# A minibinder for a DUF4402 protein from Taibaiella lutea

The target, a DUF4402 domain-containing protein or possibly one domain of it, has this sequence: MKKILMLATLIVSGAAVSQAQTSQTANLSVTVSDVKTITINSGAAPAFALASTADYTAVSGATGLSASTPTNVTVVSRGAYKVKATLSNDLTNATATNGASSIPGSKLGISVSGATTQSGETAPTVISTNTVFTNGGGTIADIIKTASAGNVGGTLGTTFSVNYKLGNFPGVINLATGSFTANVVYTIEAN

The starting binder, 64 residues long, has this one: ETVRERAAREAEEYAKRRPRAYRVKKDGRDVYVAEVVLVFVVADPEELAKYGLRRAGDDDDDDS

The two are predicted to dock like this:
């Protein structure tokens, strides 16, 4: 009787300890989205103004006329990335009445400068020299890219400047007065 | 308004509409894009005369 009671007490104590050690799992779900974004920080509307004979000379020749501001861009990507630039069309003056209504896309060029590098990251490859579009618009591939890594490891993202130059266009004097516009679309992709 | 002031004003107006960063579907995948507008301003004929520049075919009557 006493030995059976002591055994029952031990069994009850063991069961209480067993229930106190019984674990419960909470399901924690972490969803990790692909991070690949592009943001224009400044220079969303770079401008060219023909305000002097030097400006006309610059557009006519290989020196070229630089836009008023670069476009400053931030890209964020978890993995290797590339950016392409697409010119929608020739620069067009829709209200032209007194001269040529377009500037050929081959007269517009871009270059990339000032690309930031994250700590412990290989510097991205950029087009560092002026590279022109094509007539009617078109794409310049790989204006900035990385071979094997993204840019989320330290300071988030990479910033860079896109510089715009318009040159080798002696026909500039025959343009209609007014404003010529086109879009440049920057697309970030996996590399 | 000078041509530089016009170019700056037009750029400011476009910048208020920009920057644009948006997502599009391409081949069933999200693609992130940013859009920039380039503005190139050519002066009115009166401003061209200030620079001593002329369009093809214009006459100069300044030789009195």
């Amino acid at each position: 009787m006493k030995k059976i009671l002591m055994l029952a007490t031990l069994i009850v104590s063991g069961a209480a300890v067993s229930q106190a050690q019984t674990s419960q799992t909470a399901n924690l779900s972490v969803t990790v989205s692909d991070v690949k974004t592009i943001t224009i920080n400044s220079g969303a509307a770079p401008a060219f103004a023909l305000a002097s004979t030097a400006d006309y000379t610059a557009v006519s020749g290989a020196t070229g006329l630089s836009a008023s501001t670069p476009t400053n861009v931030t890209v964020v990507s978890r993995g290797a990335y590339k950016v392409k630039a697409t010119l929608s069309n020739d620069l067009t003056n829709a209200t032209a009445t007194n001269g040529a209504s377009s500037i050929p896309g081959s007269k517009l060029g871009i270059s990339v400068s000032g690309a930031t590098t994250q700590s412990g990251e290989t510097a991205p490859t950029v087009i560092s020299t002026n590279t022109v579009f094509t007539n009617g618009g078109g794409t310049i591939a790989d204006i900035i890219k990385t071979a094997s890594a993204g840019n989320v490891g330290g300071t988030l993202g990479t910033t860079f400047s896109v510089n715009y130059k318009l040159g080798n266009f002696p026909g500039v004097i025959n343009l209609a007065t007014g404003s010529f516009t086109a879009n440049v679309v920057y697309t970030i992709e996996a590399n | 308004e000078t041509v530089r002031e016009r170019a700056a004003r037009e750029a400011e107006e476009y910048a208020k509409r920009r920057p644009r960063a948006y997502r599009v579907k391409k081949d069933g995948r999200d693609v992130y894009v940013a859009e920039v507008v380039l503005v190139f301003v050519v002066a009115d004929p009166e401003e061209l005369a200030k620079y001593g520049l002329r369009r093809a075919g214009d006459d100069d009557d300044d030789d009195s």

The site is a largely hydrophobic groove between two stretches of the target, Ala44 to Leu50 and Phe180 to Ile188. The binder's second strand lies along it and makes backbone hydrogen bonds to both sides, with Ala34, Val36, Leu38 and Phe40 pointing inward. The binder's first helix runs alongside, while its second helix sits near the target's Tyr56.

All structures and changes in binding described here are computed, not measured. Each mutant is compared with the parent sequence, meaning the best design up to that point.

## The first helix and the rim of the site

The first mutant combines R4A, R6H and E10K in the binder's first helix. Arg4 rests against the target's Ala51 and forms a salt bridge with its Asp55, while Arg6 and Glu10 each hydrogen-bond to the target's Ser179. In the prediction, this mutant looks like a step backward. No reliable bound arrangement emerges, so there are no new contacts to inspect. Disturbing several polar links at once may loosen the helix, but the blame cannot be assigned to one substitution.

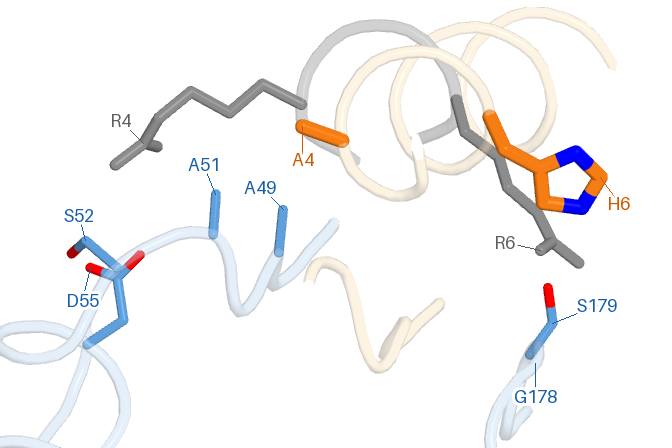
R4A and R6H near the target's Asp55 and Ser179, with old side chains gray, new ones orange and target residues blue. Dashes in these pictures mark polar contacts in a single prediction; some don't hold up in repeat predictions, and the text doesn't count them.

E35N shortens a side chain on the outward face of the binder's second strand, where Glu35 hydrogen-bonds to the target's Asn183 and touches Val185. The change is predicted to be neutral for binding. Asn35 still touches Asn183 but makes neither the hydrogen bond nor the Val185 contact. Both probably contribute little, as is common at surfaces where water competes for polar groups.

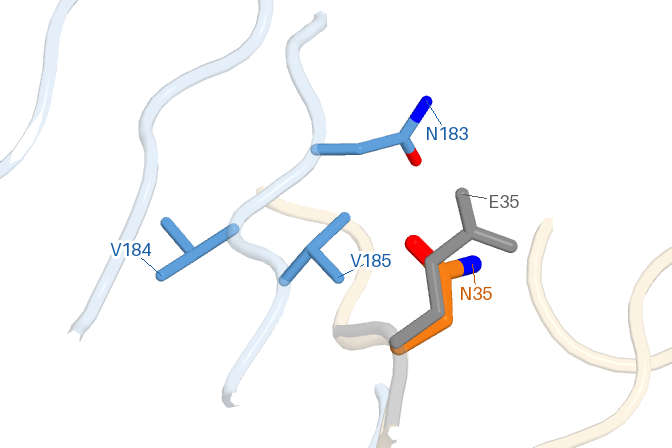
E35N beside the target's Asn183, Val184 and Val185.

Next come E10I, Y14R and P45D together. The binder's Glu10 bonds to the target's Ser179, Tyr14 lies against Ala45 and Thr181, and Pro45, in the second helix, touches Thr177. This variant is expected to bind about as well as the parent sequence. Ile10 only grazes Ser179, Arg14 keeps Thr181, and Asp45 has no lasting partner. The original contacts seem dispensable, although a few new ones elsewhere could mask small losses.

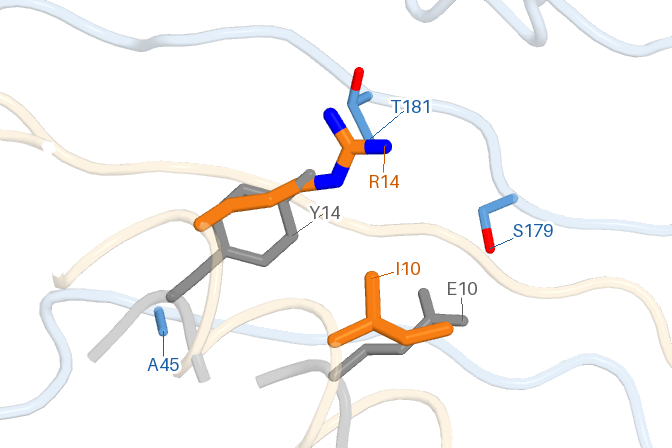
Y14R and E10I with the target's Ala45, Ser179 and Thr181.

A11V enlarges the binder's Ala11, which faces the target's Ala45 from the first helix. The computed interface is likely worse than that of the parent sequence, and the model settles on no dependable complex. With no contacts to examine, the reason is a guess: branched valine may not fit where the helix passes so close to the target, and it also favors a helix less than alanine does.

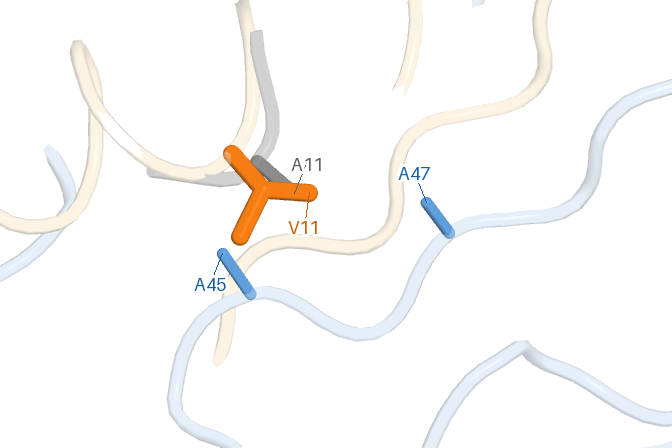
A11V next to the target's Ala45 and Ala47.

K26D reverses a charge in the binder's first strand, where Lys26 sits near the target's Lys84, another positive residue. The prediction places this mutant level with the parent sequence. Asp26 forms no steady contact with the target. Flexible lysines can move apart in water, so there may be little repulsion to relieve.

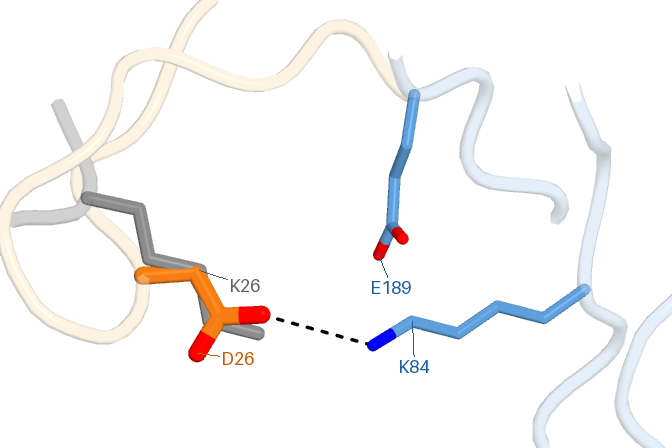
K26D with the target's Lys84 and Glu189.

## The strand in the groove

F40L alters the binder's Phe40, which occupies a pocket lined by the target's Phe48, Leu50, Ile103, Leu166, Leu175 and Phe180. The model shows essentially no change from the parent sequence. Leu40 no longer reaches Leu166 or Leu175, but it keeps the other four and the backbone bond to Phe180. The pocket apparently accepts a sizable hydrophobic side chain without requiring a ring.

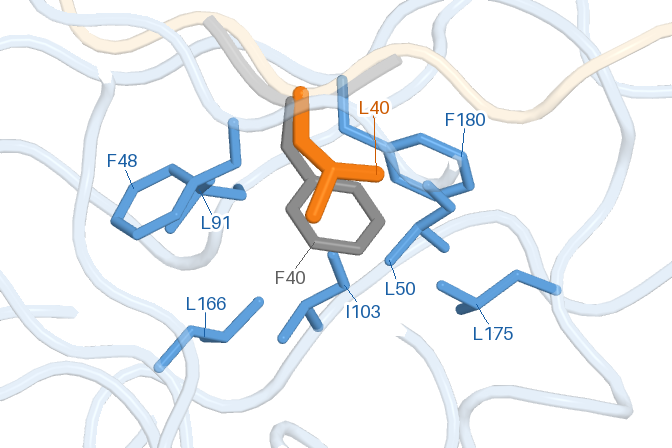
F40L among target residues including Phe48, Leu50, Ile103 and Phe180.

Y32F removes a hydroxyl at the start of the binder's second strand. Tyr32 leans on the target's Lys36 and Thr37 and bonds through its backbone to Ile188. As modelled, the mutant looks like a wash. Phe32 keeps all these contacts, which suggests that the hydroxyl adds little.

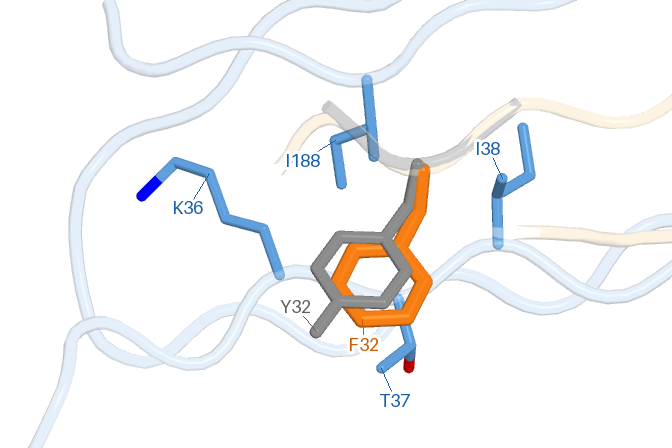
Y32F beside the target's Lys36, Thr37 and Ile188.

The next mutant joins V36I with P45E and Y51D. In the groove, the binder's Val36 touches the target's Ile40, Ala44, Pro46, Thr71 and Tyr186. In the second helix, Pro45 touches the target's Thr177, while Tyr51 lies on Ala51 and Ser52 and hydrogen-bonds to the Ala51 backbone. Together the changes are predicted to leave binding about where it was. Ile36 trades Thr71 and Tyr186 for Tyr164 and Val184, and neither new acidic residue holds on to the target. Each substitution may be harmless, or a gain in the groove may offset losses outside it.

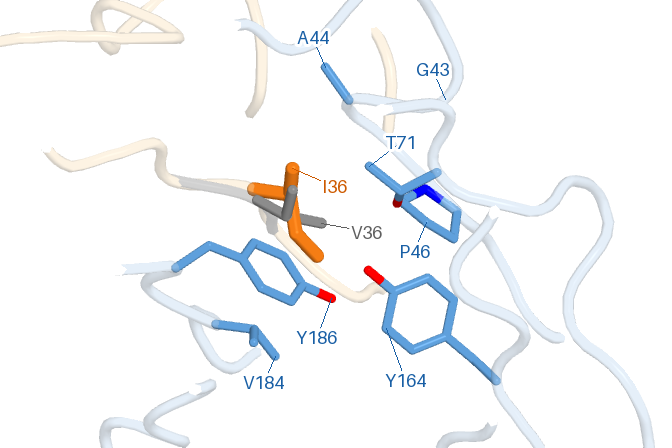
V36I with target residues including Pro46, Tyr164, Val184 and Tyr186.

L38I moves a branch point in the middle of the strand. The binder's Leu38 is surrounded by the target's Pro46, Leu108, Tyr164 and Val184, and its backbone bonds to Ala182. This variant is predicted to bind more tightly than the parent sequence. Ile38 keeps all those partners and adds the target's Phe48. Its shape probably suits the cavity better, and side chains branched at the beta carbon also tend to favor strands. L38I is carried forward.

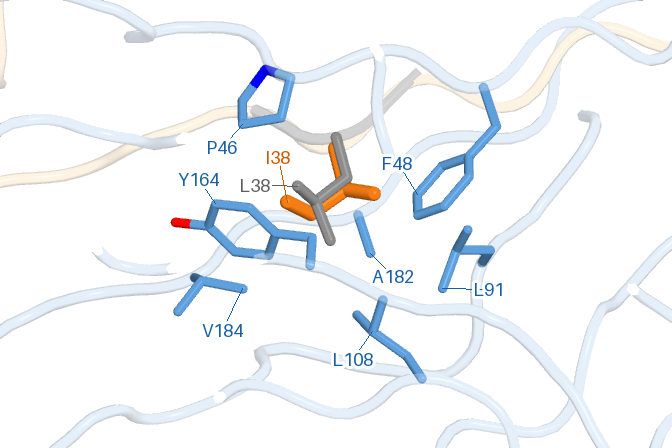
L38I amid the target's Pro46, Phe48, Leu108, Tyr164 and Val184.

## The loop beyond the strand

V42P falls just past the binder's second strand. Val42 touches the target's Leu175, Ala176, Thr177 and Phe180 and makes a backbone hydrogen bond with Gly178. The computed interface is likely better than that of the parent sequence. Pro42 keeps only Phe180, and having no amide hydrogen, it cannot donate a backbone bond. Nearby, however, the binder's Ala43 gains a hydrogen bond to the target's Tyr56, and Phe40 reaches Val172.

Proline may hold the loop in a shape that seats its neighbors well. The binder's Arg6 also loses its bond to the target's Ser179, so that link appears inessential. V42P joins the parent sequence.

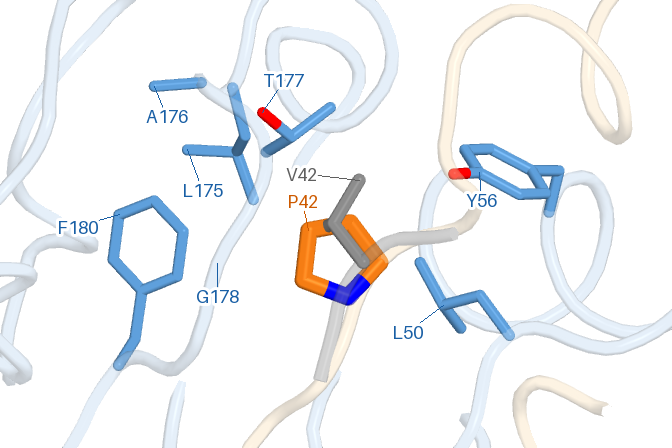
V42P near the target's Tyr56, Leu175, Gly178 and Phe180.

## Around the target's Ile38 and Ile40, and the second helix

A34V adds bulk to the binder's Ala34, which faces the target's Ile38 and Ile40 and bonds through its backbone to Tyr186. The prediction places this mutant far below the parent sequence. Val34 adds contacts with the target's Thr39 and Tyr186, while the binder's Val3, Val36 and Val37 each lose one. The strand may be nudged out of place, but these modest shifts do not explain so large a drop.

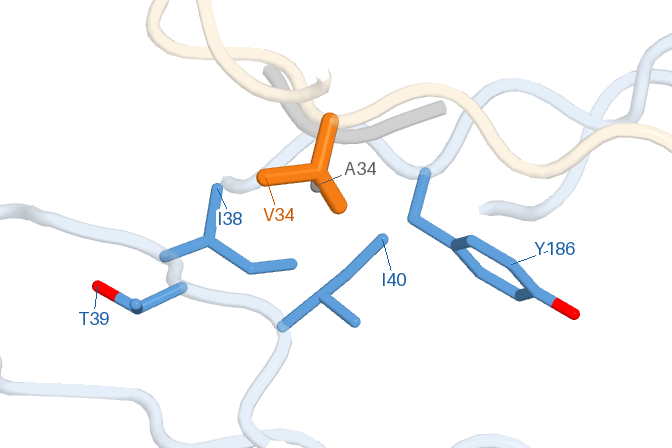
A34V with the target's Ile38, Thr39, Ile40 and Tyr186.

A21S, P45N and Y51M arrive together. The binder's Ala21, in the first strand, only brushes the target's Ile38, and Pro45 touches Thr177. Tyr51 now lies against the target's Ala51, Ser52 and Tyr56, with hydrogen bonds to Leu50, Ala51 and Thr53. The model shows an improvement on the parent sequence.

Ser21 hydrogen-bonds to the backbone of the target's Ile38 and Ile40, and the neighboring Arg20 settles against Ile40 and Ala44. Met51 gives up the tyrosine's hydrogen bonds but fits against target residues 51 to 53 and Tyr56, while Asn45 makes only glancing contact. A small hydroxyl suits exposed backbone, and flexible methionine can follow an uneven surface, but no mutant separates their contributions. All three substitutions are kept.

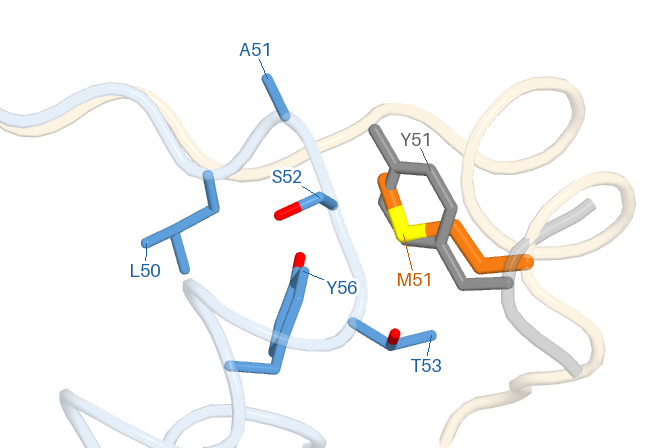
Y51M against the target's Ala51, Ser52, Thr53 and Tyr56.

A34V is now made in this new parent sequence, where the binder's Ala34 still faces the target's Ile38 and Ile40. This time, the modelled mutant looks like a wash. Val34 again adds the target's Thr39 and Tyr186, and the binder's Ser21 loses both new hydrogen bonds. The contacts do not explain why the two outcomes differ so much. In both settings, though, valine gains local contacts while others vanish, suggesting little spare room. Alanine stays.

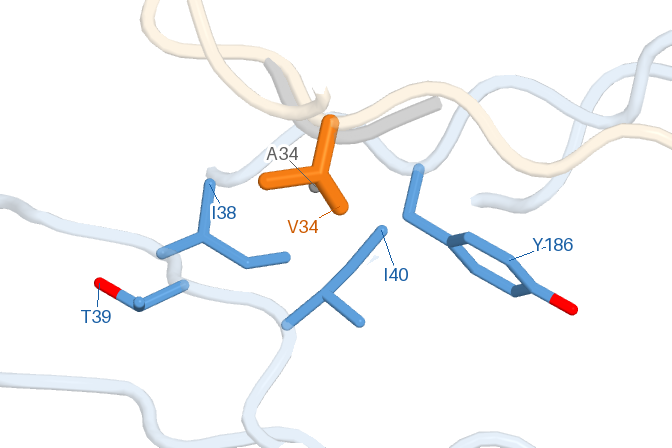
A34V in the updated binder, with the target's Ile38, Thr39, Ile40 and Tyr186.

## The tail and the strand-loop junction

S64N changes the binder's C-terminal serine, which has no stable contact with the target. The change is computed to be neutral for binding. Asn64 makes no stable contact either, as one would expect of a polar tail in solvent.

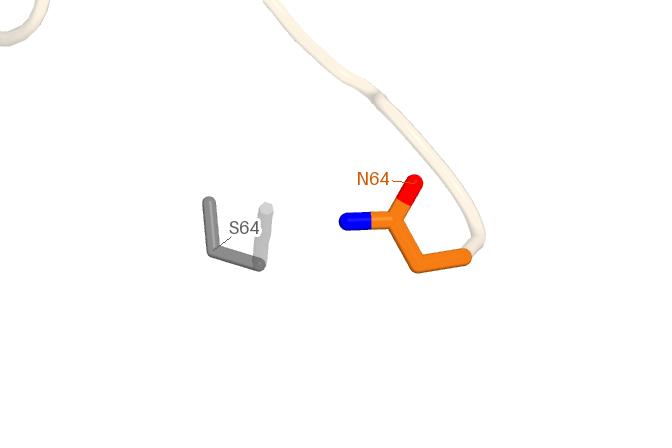
S64N, with the old binder overlaid on the new pose and no target residue near enough to draw.

Another mutant combines V37F, V41A and P42V. The binder's Val37 touches the target's Thr181 and bonds through its backbone to Ala44. Val41 makes backbone bonds to the target's Phe48 and Leu50, and Pro42 touches Phe180. This variant is predicted to bind far less tightly than the parent sequence.

Phe37 and Ala41 keep the backbone bonds, with Phe37 touching the target's Asn183 instead of Thr181. Val42 recovers its earlier contacts, but the binder's Val3 and Ala7 lose contacts around the target's Ala49. Undoing the proline plausibly costs something, given the V42P result. The other two substitutions may disturb the strand or the helix beside it, though neither is tested alone.

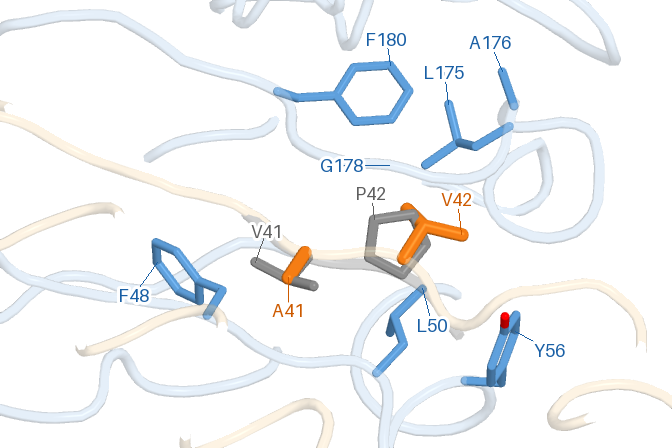
P42V and V41A with target residues including Phe48, Leu50, Gly178 and Phe180.

## What the target wants from a binder

The best design carries A21S, L38I, V42P, P45N and Y51M. It is predicted to bind far better than the starting design, and its interface is modelled with confidence.

Its sequence is: ETVRERAAREAEEYAKRRPRSYRVKKDGRDVYVAEVVIVFVPADNEELAKMGLRRAGDDDDDDS

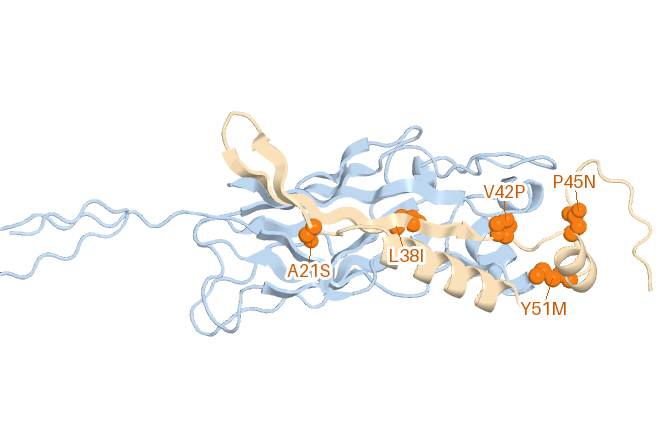
The final complex, with the target pale blue, the binder pale orange and the side chains that differ from the start shown as orange spheres.

The predictions favor a binder whose strand, residues 32 to 41, pairs with both sides of the groove and fills it with hydrophobic side chains of suitable shape. That means alanine at binder position 34, valine or perhaps isoleucine at 36, isoleucine at 38, and phenylalanine or leucine at 40. Proline is preferred at 42 even though it touches less of the target than valine does. On the flanks, Ser21, Asn45 and Met51 are favored as a set, and position 11 does better with alanine than with valine.

The substitutions tried at binder positions 26, 32, 35 and 64 make little predicted difference. The models argue against added bulk at 11 or 34, against changing Arg4, Arg6 and Glu10 together, and against replacing Val37, Val41 and Pro42 together. Throughout, a longer list of contacts is a poor guide to predicted binding unless the rest of the interface stays in place.